# An antibody Fv against a tail assembly chaperone

A methionine on one of the target's helices lay against a cluster of aromatic side chains from the starting antibody's CDR-H3. The target was the tail assembly chaperone of Schleiferilactobacillus harbinensis. All structures and outcomes described here were computed, and none was measured at the bench.

Target sequence: MEFTQIDASVLEISKPVSVPLTQGNVRKSMGIMREIAKAQLGAEEPDKISAADQDGETAEIKQTIAGLDAQLKIFDDVNDYVIDVLKLTKHQQQKLDDITFTQLTELAGSIAAHILGIADTQPTEDDQKSNGQ

Starting Fv: VH: EVQLQQSGAELVKPGASVKLSCKASGYTFTRLAIHWVKQRPGQGLEWIGLIFPGAGKTYYNEKFKTRATLTVDKSSSTAYMQLSSLTSEDSAVYYCARSLSFYDFNAMGVWGTGTTVTVSS VL: QIVLTQSPALMAASPGEKVTITCSVSSSIDSDVLHWYQQKSETSPKPWIYGASDLLSGVPIRFSGSGSGTSYSLTISSLEAEDAATYYCQQGDGFTFTFGGGTKLEIK

A model of the two together, with the target as the first chain:
């Protein structure tokens, strides 16, 4: 069984968390990345309005409610993903309440990238020393 | 502003190899995937493969897997595609394209201007 | 290996007409991974519609996209001369991607 190591220090977990590269974790990781992408694309185009809603007042109210519901859903889904994939204890789960939404989504993105094998590889101290020569 | 500047036109002989370049600017090169896409004259788009520059991880269309090689040079923010054993079927415009976002690597957002490869017959 | 079949391959329409282009997918996919591109003569493709229905920045609101599973469409509610182009659908399921054959739209 192959594993990846996750830096979860944002949750005050000092040692890297070992996560198995199971097909289940791969599938969950692909799903959460697509969900985050969809939410971020909508935020980048805040004035986009569905052609199906031509009543200005009704469309504005529905869009406001839909935006809040979508934000709450993505928040819950990302929390659930992090808890499930890292197998967080109840104590560790409480620390999720102490981080920002940006920190949470960055952590989820990092977990998913490591599981999918697409995380950026950073130079080691030896690599940096050699390149500096 | 995000730009993908592709290398100039290539005229090559059958059986040779070609190495095309795609220099990226205006974003963090190692964060976003680079796709390569083929378009023969008057034909549709054909996906060749992708590379994640940070990890060096690659995925290929099975049709090209034995002849295409995707690489990057992180220090110059440049992606490369090498295509070997060229035939007249390889005469085409080749595009590089950056993914739409970090999370949505399956959509192509910013496209290069293309490199024309002509395989002499 | 997911095959995308676009219909029609070629069409012509007059300004002001409603135009619908279809993309049939050989096996069911999540609509979030079905994308559309516009390509004008002698230029690079441009991303046009993301995830079946979300218009990308700068895309006129006369364009819309819809569909799920194996059947998707791009609609132009009132054709304008600048819409003459080839439109491609593309699926992004997993790590291996494919394009449809394209629909060339001409102005009568």
């Amino acid at each position: 069984m192959e594993f990846t190591q996750i830096d979860a220090s944002v949750l005050e977990i000092s040692k890297p968390v070992s996560v198995p590269l199971t097909q289940g974790n791969v599938r969950k990781s692909m799903g959460i990345m697509r969900e985050i992408a969809k939410a971020q694309l909508g935020a980048e185009e805040p004035d986009k309005i569905s052609a199906a809603d031509q009543d200005g007042e009704t469309a504005e109210i529905k869009q406001t409610i839909a935006g809040l519901d979508a934000q709450l859903k993505i928040f819950d889904d990302v929390n659930d993903y992090v808890i499930d994939v890292l197998k967080l204890t109840k104590h560790q789960q409480q620390k999720l309440d102490d981080i920002t939404f940006t920190q949470l989504t960055e952590l989820a993105g990092s977990i998913a990238a490591h599981i999918l094998g697409i995380a950026d590889t950073q130079p080691t101290e030896d690599d940096q020393k050699s390149n500096g020569q | 502003e995000v730009q993908l500047q592709q290398s100039g036109a290539e005229l090559v002989k059958p059986g040779a190899s070609v190495k095309l370049s795609c220099k990226a600017s205006g974003y963090t090169f190692t964060r976003l995937a680079i796709h390569w896409v083929k378009q023969r004259p008057g034909q549709g788009l054909e996906w060749i493969g992708l590379i994640f520059p940070g990890a060096g991880k690659t995925y290929y269309n099975e049709k090209f897997k034995t002849r295409a090689t995707l690489t990057v040079d992180k220090s110059s923010s440049t992606a490369y595609m090498q295509l070997s054993s060229l035939t007249s079927e390889d005469s085409a415009v080749y595009y590089c394209a950056r993914s739409l976002s970090f999370y949505d690597f399956n959509a192509m957002g910013v496209w290069g201007t293309g490199t024309t490869v002509t395989v002499s017959s | 290996q997911i095959v995308l079949t676009q219909s029609p391959a070629l069409m012509a329409a007059s300004p002001g007409e409603k135009v619908t282009i279809t993309c049939s997918v050989s096996s069911s996919i999540d609509s979030d991974v079905l994308h559309w591109y516009q390509q004008k003569s002698e230029t690079s493709p441009k991303p046009w519609i993301y995830g079946a229905s979300d218009l990308l920045s700068g895309v006129p609101i006369r364009f819309s996209g819809s569909g799920s599973g194996t059947s998707y469409s791009l609609t132009i509610s009132s054709l304008e001369a600048e819409d003459a182009a080839t439109y491609y659908c593309q699926q992004g399921d997993g790590f291996t991607f494919t394009f449809g054959g394209g629909t060339k739209l001409e102005i009568k």

Residues are numbered sequentially along each chain, and antibody residues are marked VH or VL. That methionine, target Met33, belonged to a largely nonpolar helical surface bordered by target Arg34 and Lys38. The site also included a target loop running from Gly117 to Thr121. Each variant was built on the best design so far, called the reference, and compared with it.

## The edges of the site

The first variant combined VL L56R, G94I and F95Y. VL Leu56 had grazed target Leu41 and Glu45, VL Gly94 had brushed target Met30, and VL Phe95 had packed on target Met30 and Leu116. It underperformed badly in silico, with no reliable binding pose. Added charge, bulk or a hydroxyl could each have disturbed these mostly nonpolar contacts.

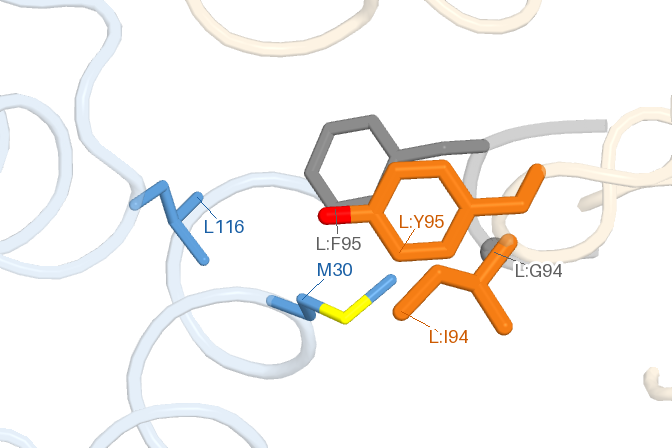
VL F95Y and G94I laid onto the reference pose near target Met30 and Leu116, with old side chains gray, new ones orange and target residues blue. In every panel, a dashed line is a polar contact in that particular model; the text goes by what most predictions agree on, which may be fewer bonds.

VH G54T came next, with VL D32Q and Y50E. VH Gly54 had hydrogen-bonded through its backbone to target Thr121, VL Asp32 had formed a salt bridge with target Lys38, and VL Tyr50 had rested on target Leu41. The set was expected to reduce affinity. VL Gln32 and Glu50 kept contact with those partners, but VH Thr54 packed on target Asp120 in place of bonding to Thr121. VH Thr30 and Lys74 also lost their bonds to that aspartate, suggesting a less secure hold on the loop.

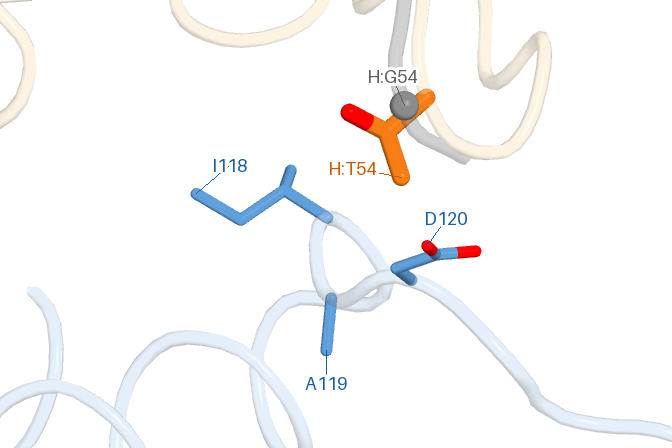
VH G54T beside target Ile118, Ala119 and Asp120.

VL D30Y replaced an aspartate that only skimmed target Arg34. Predicted affinity was essentially unchanged, and the mutation was not kept. The tyrosine touched the arginine just as lightly, while VL Asp32 switched its salt bridge from target Lys38 to Arg34 and VH Lys74 lost its bridge to target Asp120. This edge seemed able to accommodate a ring without profiting from it.

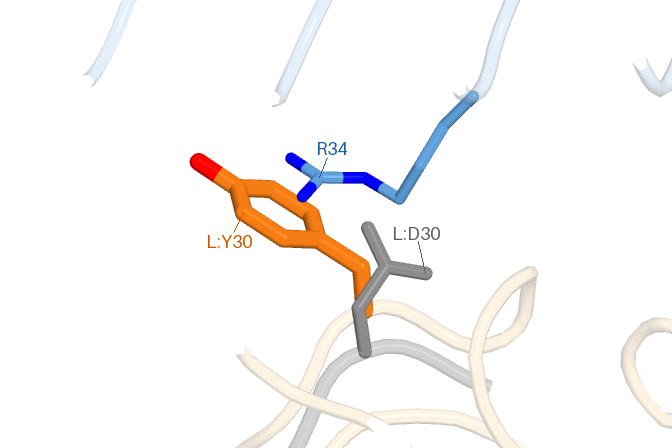
VL D30Y beside target Arg34.

## The target loop and its surroundings

VH F52L altered the CDR-H2 residue that packed on target Ile118. This single mutation was expected to reduce affinity sharply, and no dependable pose emerged. Leucine is also hydrophobic, so the ring's reach and flat face were probably what mattered.

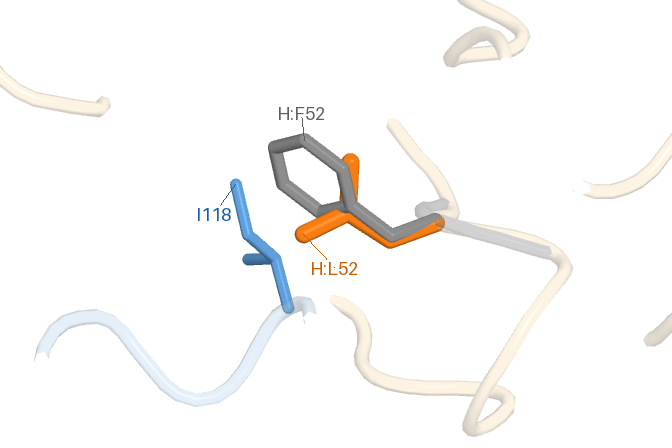
VH F52L laid onto the reference pose at target Ile118.

Another variant joined VH G54N to VL L55Y and F95A. It changed the glycine bonded to target Thr121, a leucine lightly touching target Glu45 and Lys48, and the ring on target Met30 and Leu116. In silico it fell far below the reference and could not be placed with confidence. Crowding at the loop and the loss of the ring were both plausible causes.

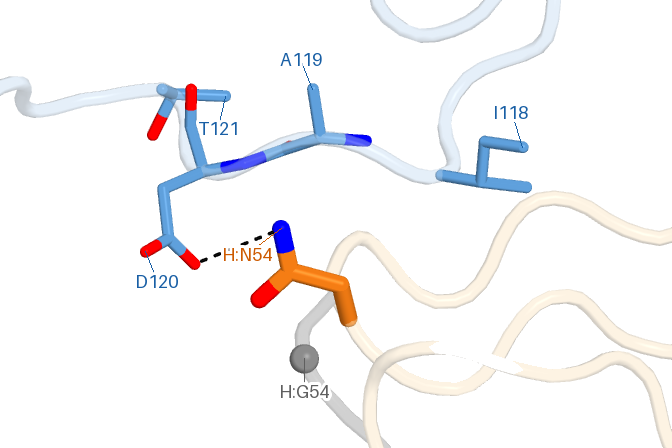
VH G54N near target Ile118, Ala119, Asp120 and Thr121.

VH T30S and Y103N were tried with VL D54R. VH Thr30 had hydrogen-bonded to target Asp120, VH Tyr103 had covered target Met33, Ile36, Ala37 and Gln40, and VL Asp54 had just reached target Lys48. A large loss of affinity was predicted, and the pose was uncertain. A small, polar asparagine would cover that helical surface poorly, although the accompanying mutations may have contributed.

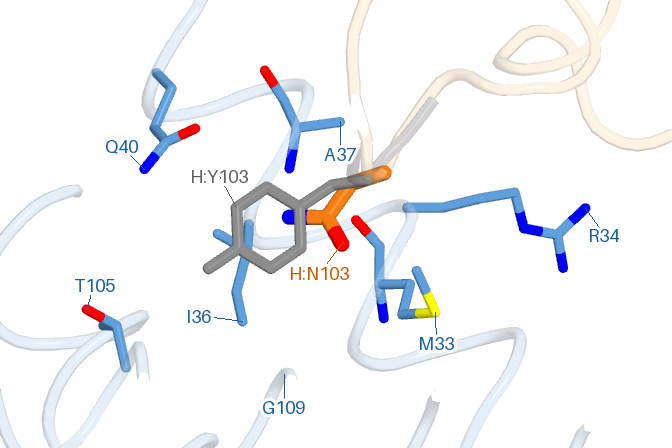
VH Y103N laid onto the reference pose near target Met33, Ile36, Ala37 and Gln40.

## The periphery in CDR-H1 and CDR-L2

VH L32N changed a CDR-H1 residue with no persistent target contact. The variant outperformed the reference in silico and replaced it. The asparagine made no lasting contact either, but nearby VH Thr30 now packed on target Asp120. The contacts did not fully explain the gain, which may have reflected how CDR-H1 settled.

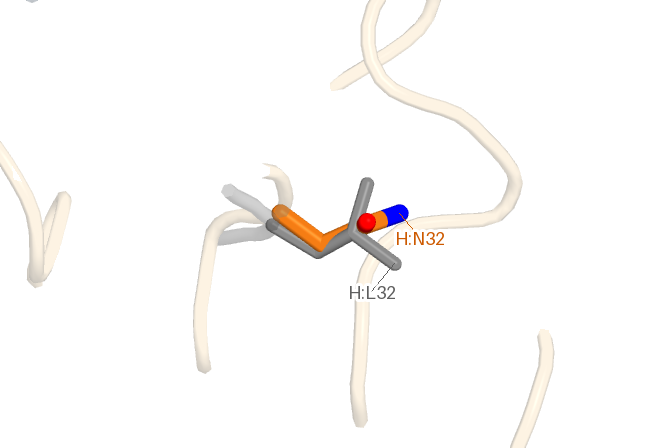
VH L32N, with no target residue near enough to draw.

On this background, VH F52Y and D104R were combined with VL S57D. VH Phe52 had lain on target Ile118, VH Asp104 had packed on target Ala37, and the backbone of VL Ser57 had bonded to target Glu45. The combination underperformed severely in silico and gave no trustworthy pose. Arginine near target Arg34 and Lys38, or aspartate near target Glu45, may have caused repulsion, and the new hydroxyl may have fitted poorly.

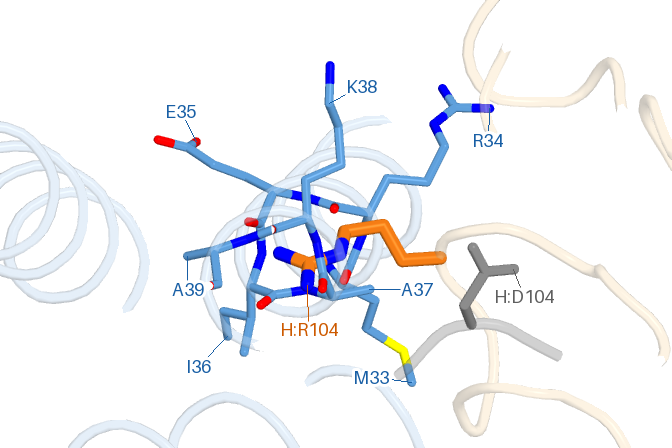
VH D104R laid onto the reference pose near target Arg34, Ala37 and Lys38.

VL L56V shortened a side chain in light contact with target Leu41 and Glu45. It was expected to reduce affinity. Valine kept no regular contact, and the pose shifted, rearranging the packing of CDR-H3. The leucine's longer nonpolar reach may have helped steady the Fv.

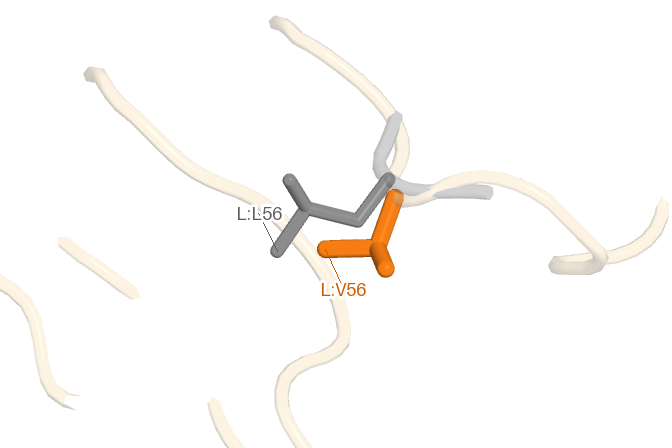
VL L56V, with the old binder laid onto the new pose and no target residue near enough to draw.

## CDR-H3 and the helical face

VH Y103F and N106L were introduced with VL D54I. Besides covering the helix, VH Tyr103 had by now bonded to the backbone of target Thr105. VH Asn106 had no stable contact, and VL Asp54 had grazed target Lys38 and Leu41. The variant was expected to enhance affinity and became the reference. VH Phe103 retained the packing and leaned on target Thr105 without the hydrogen bond. VH Leu106 brushed target Met30, VL Ile54 brushed target Leu41, and VH Phe105 gained packing on target Met33 and Leu116. Greater hydrophobicity apparently suited this face, though no single mutation could be credited.

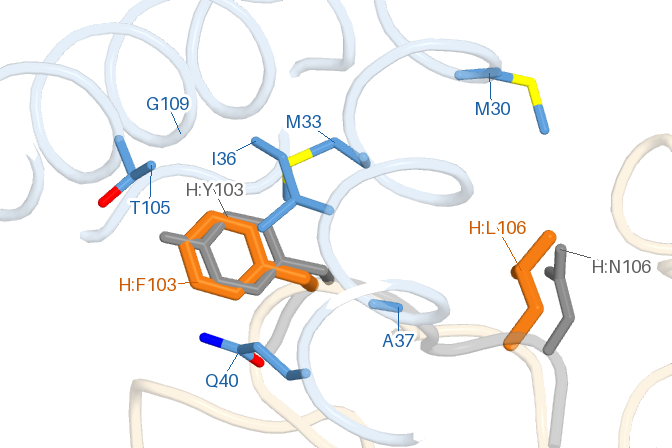
VH Y103F and N106L near target Met30, Met33, Ile36, Ala37, Gln40 and Thr105.

VH D104S accompanied VL L55A and F97V. VH Asp104 had packed on target Ala37 and VL Leu55 on target Lys48, whereas VL Phe97 had no consistent contact. Together they outperformed the reference in silico, and all were carried forward. The smaller side chains touched the target little or not at all, and the pose shifted. VH Phe103 gained packing on target Gly109, VL Val33 on target Arg34 and VL Phe95 on target Met30, while VH Phe105 and VL Asp32 lost some. Trimming may have let the neighbors seat better.

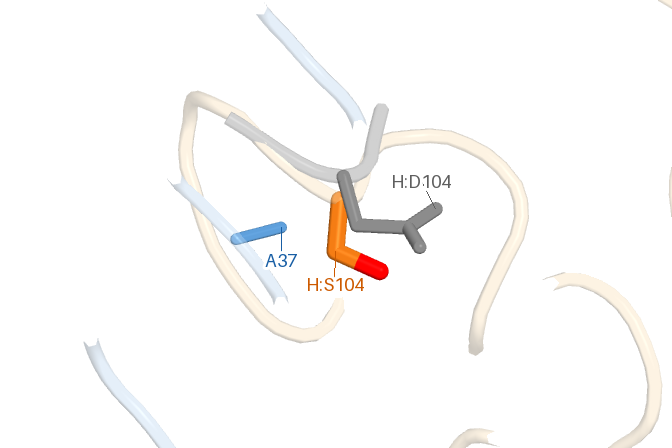
VH D104S beside target Ala37.

## Contacts across both chains

VH F52W was tested with VL D32I and F95I. VH Phe52 had packed on target Ile118, VL Asp32 had paired with target Arg34, and VL Phe95 had covered target Met30 and Leu116. Affinity was predicted to fall steeply. The tryptophan still met target Ile118, but VL Ile32 offered only packing on target Arg34 and Lys38, and VL Ile95 lost steady contact. The shifted pose also broke the backbone pairing with target Thr121, so the damage appeared to be spread across the interface.

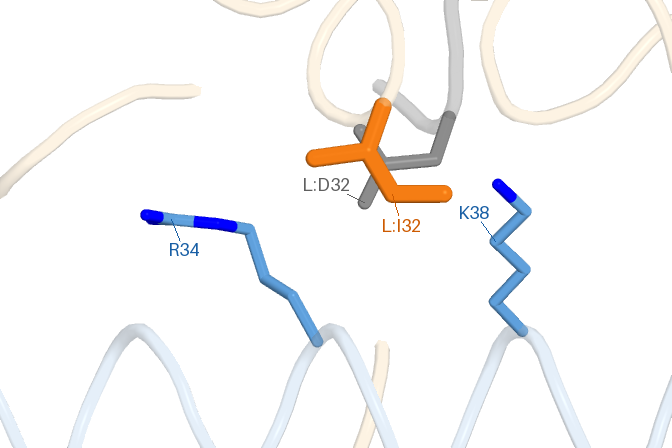
VL D32I beside target Arg34 and Lys38.

VH G54Y, on its own, replaced the glycine bonded to target Thr121. The variant underperformed by a wide margin in silico. The tyrosine packed on target Ala119 and Asp120, but the Thr121 bonds disappeared and the pose moved. VH Ala55 left target Ile118, and VH Arg31 lost a salt bridge with target Glu106. Together with the threonine and asparagine variants, this suggested that close backbone pairing left little room for a side chain.

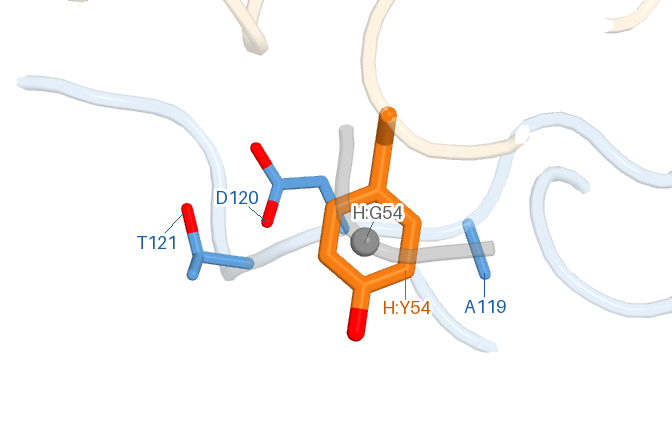
VH G54Y beside target Ala119, Asp120 and Thr121.

VH F102L removed a ring that lay on target Met33 and Gly109. Reduced affinity was expected. The leucine only grazed the methionine. Glycine leaves a shallow, open patch on a helix, which a broad ring probably covered better.

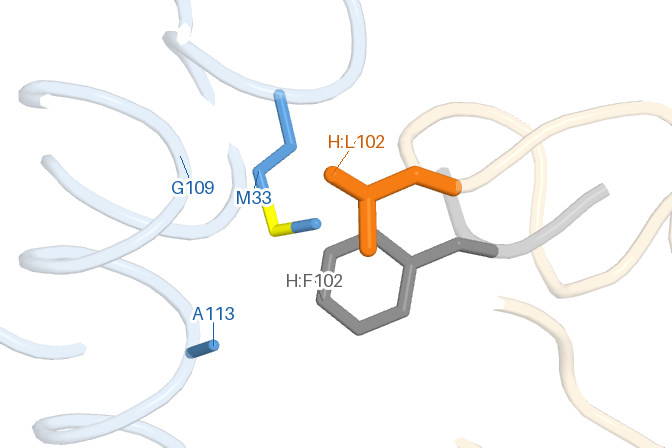
VH F102L near target Met33, Gly109 and Ala113.

VH R31Y and F103L were combined with VL D32E. VH Arg31 and VL Asp32 had formed salt bridges with target Glu106 and Arg34, respectively, and VH Phe103 had spanned target Met33, Ile36, Ala37, Gln40 and Gly109. The variant greatly underperformed in silico, leaving no credible pose. Losing the central ring was a likely cause, but it could not be separated from the changes to the charge pairs.

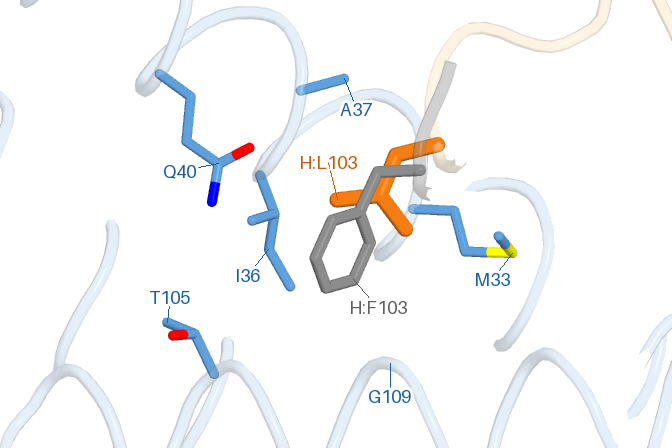
VH F103L near target Met33, Ile36, Ala37, Gln40 and Gly109.

## The VL side of the interface

VL Y50K, I54L and F95G altered residues packed on target Leu41 (VL Tyr50 and Ile54) and on target Met30 and Leu116 (VL Phe95). They were expected to reduce affinity greatly. VL Lys50 and Leu54 still met target Leu41, and the latter also reached target Glu44 and Glu45, but VL Gly95 made no lasting contact. The pose shifted, and VH lost its bonds to target Glu106 and Thr121. The VL rings may have helped orient the whole Fv.

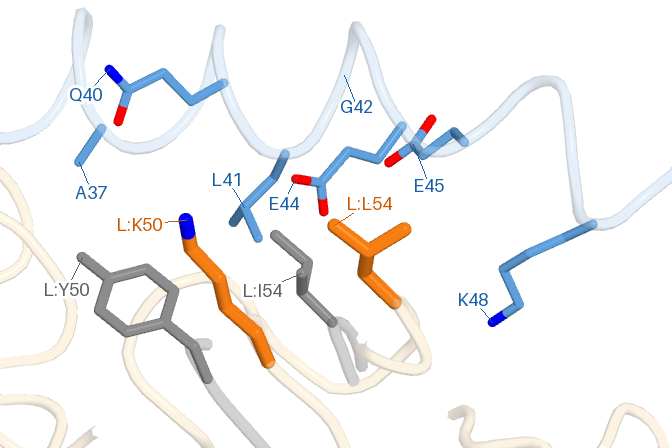
VL I54L and Y50K near target Leu41, Glu44 and Glu45.

VL I54V trimmed the isoleucine resting on target Leu41. It performed on a par with the reference in silico and was not adopted. Valine touched the leucine more lightly, while VL Asp32 gained packing on target Lys38. Exact side-chain length seemed to matter little here.

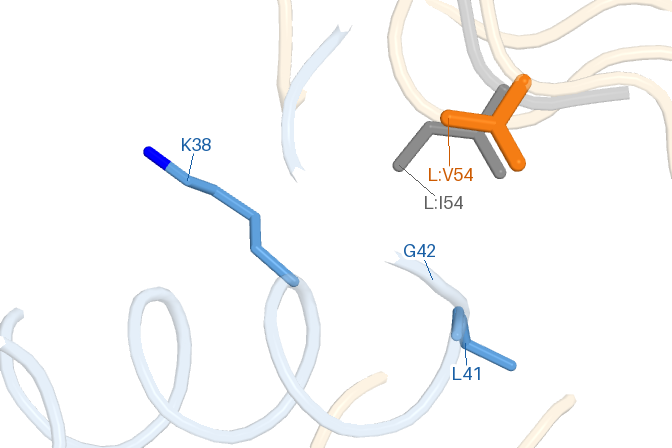
VL I54V near target Lys38, Leu41 and Gly42.

## What the target asks of a binder

The best design carried VH L32N, Y103F, D104S and N106L with VL D54I, L55A and F97V. It far outperformed the starting Fv in silico, and its interface was predicted with confidence.

Final Fv: VH: EVQLQQSGAELVKPGASVKLSCKASGYTFTRNAIHWVKQRPGQGLEWIGLIFPGAGKTYYNEKFKTRATLTVDKSSSTAYMQLSSLTSEDSAVYYCARSLSFFSFLAMGVWGTGTTVTVSS VL: QIVLTQSPALMAASPGEKVTITCSVSSSIDSDVLHWYQQKSETSPKPWIYGASIALSGVPIRFSGSGSGTSYSLTISSLEAEDAATYYCQQGDGFTVTFGGGTKLEIK

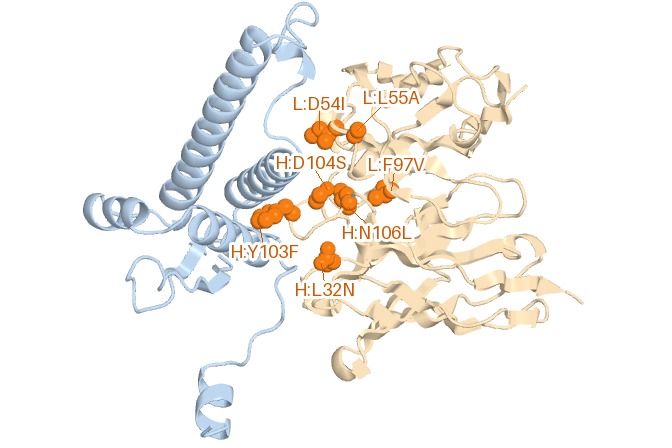
The final complex, with the target pale blue, the binder pale orange and side chains that differ from the start as orange spheres.

The predictions favored aromatic cover around target Met33 and Gly109, supplied by phenylalanines at VH 102, 103 and 105. At the target loop, they favored phenylalanine at VH 52 against Ile118 and glycine at VH 54 for backbone pairing with Thr121, with VH Thr30 and Lys74 holding Asp120.

On the VL side, the preferred design placed Tyr50, Ile54 and Leu56 on target Leu41, and Phe95 on target Met30 and Leu116. Every variant that replaced VL Phe95 fared much worse, although always alongside other mutations. Complementary charges bordered the site, with VH Arg31 facing target Glu106 and VL Asp30 and Asp32 facing target Arg34, though VL Asp30 was replaceable. Asparagine was favored at VH 32, as were smaller residues at VH 104, VL 55 and VL 97 when introduced together.

The predictions argued against leucine in place of the VH contact rings, a side chain at VH 54, and shortening VL Leu56. Less certainly, they disfavored new positive charge near the target's basic residues.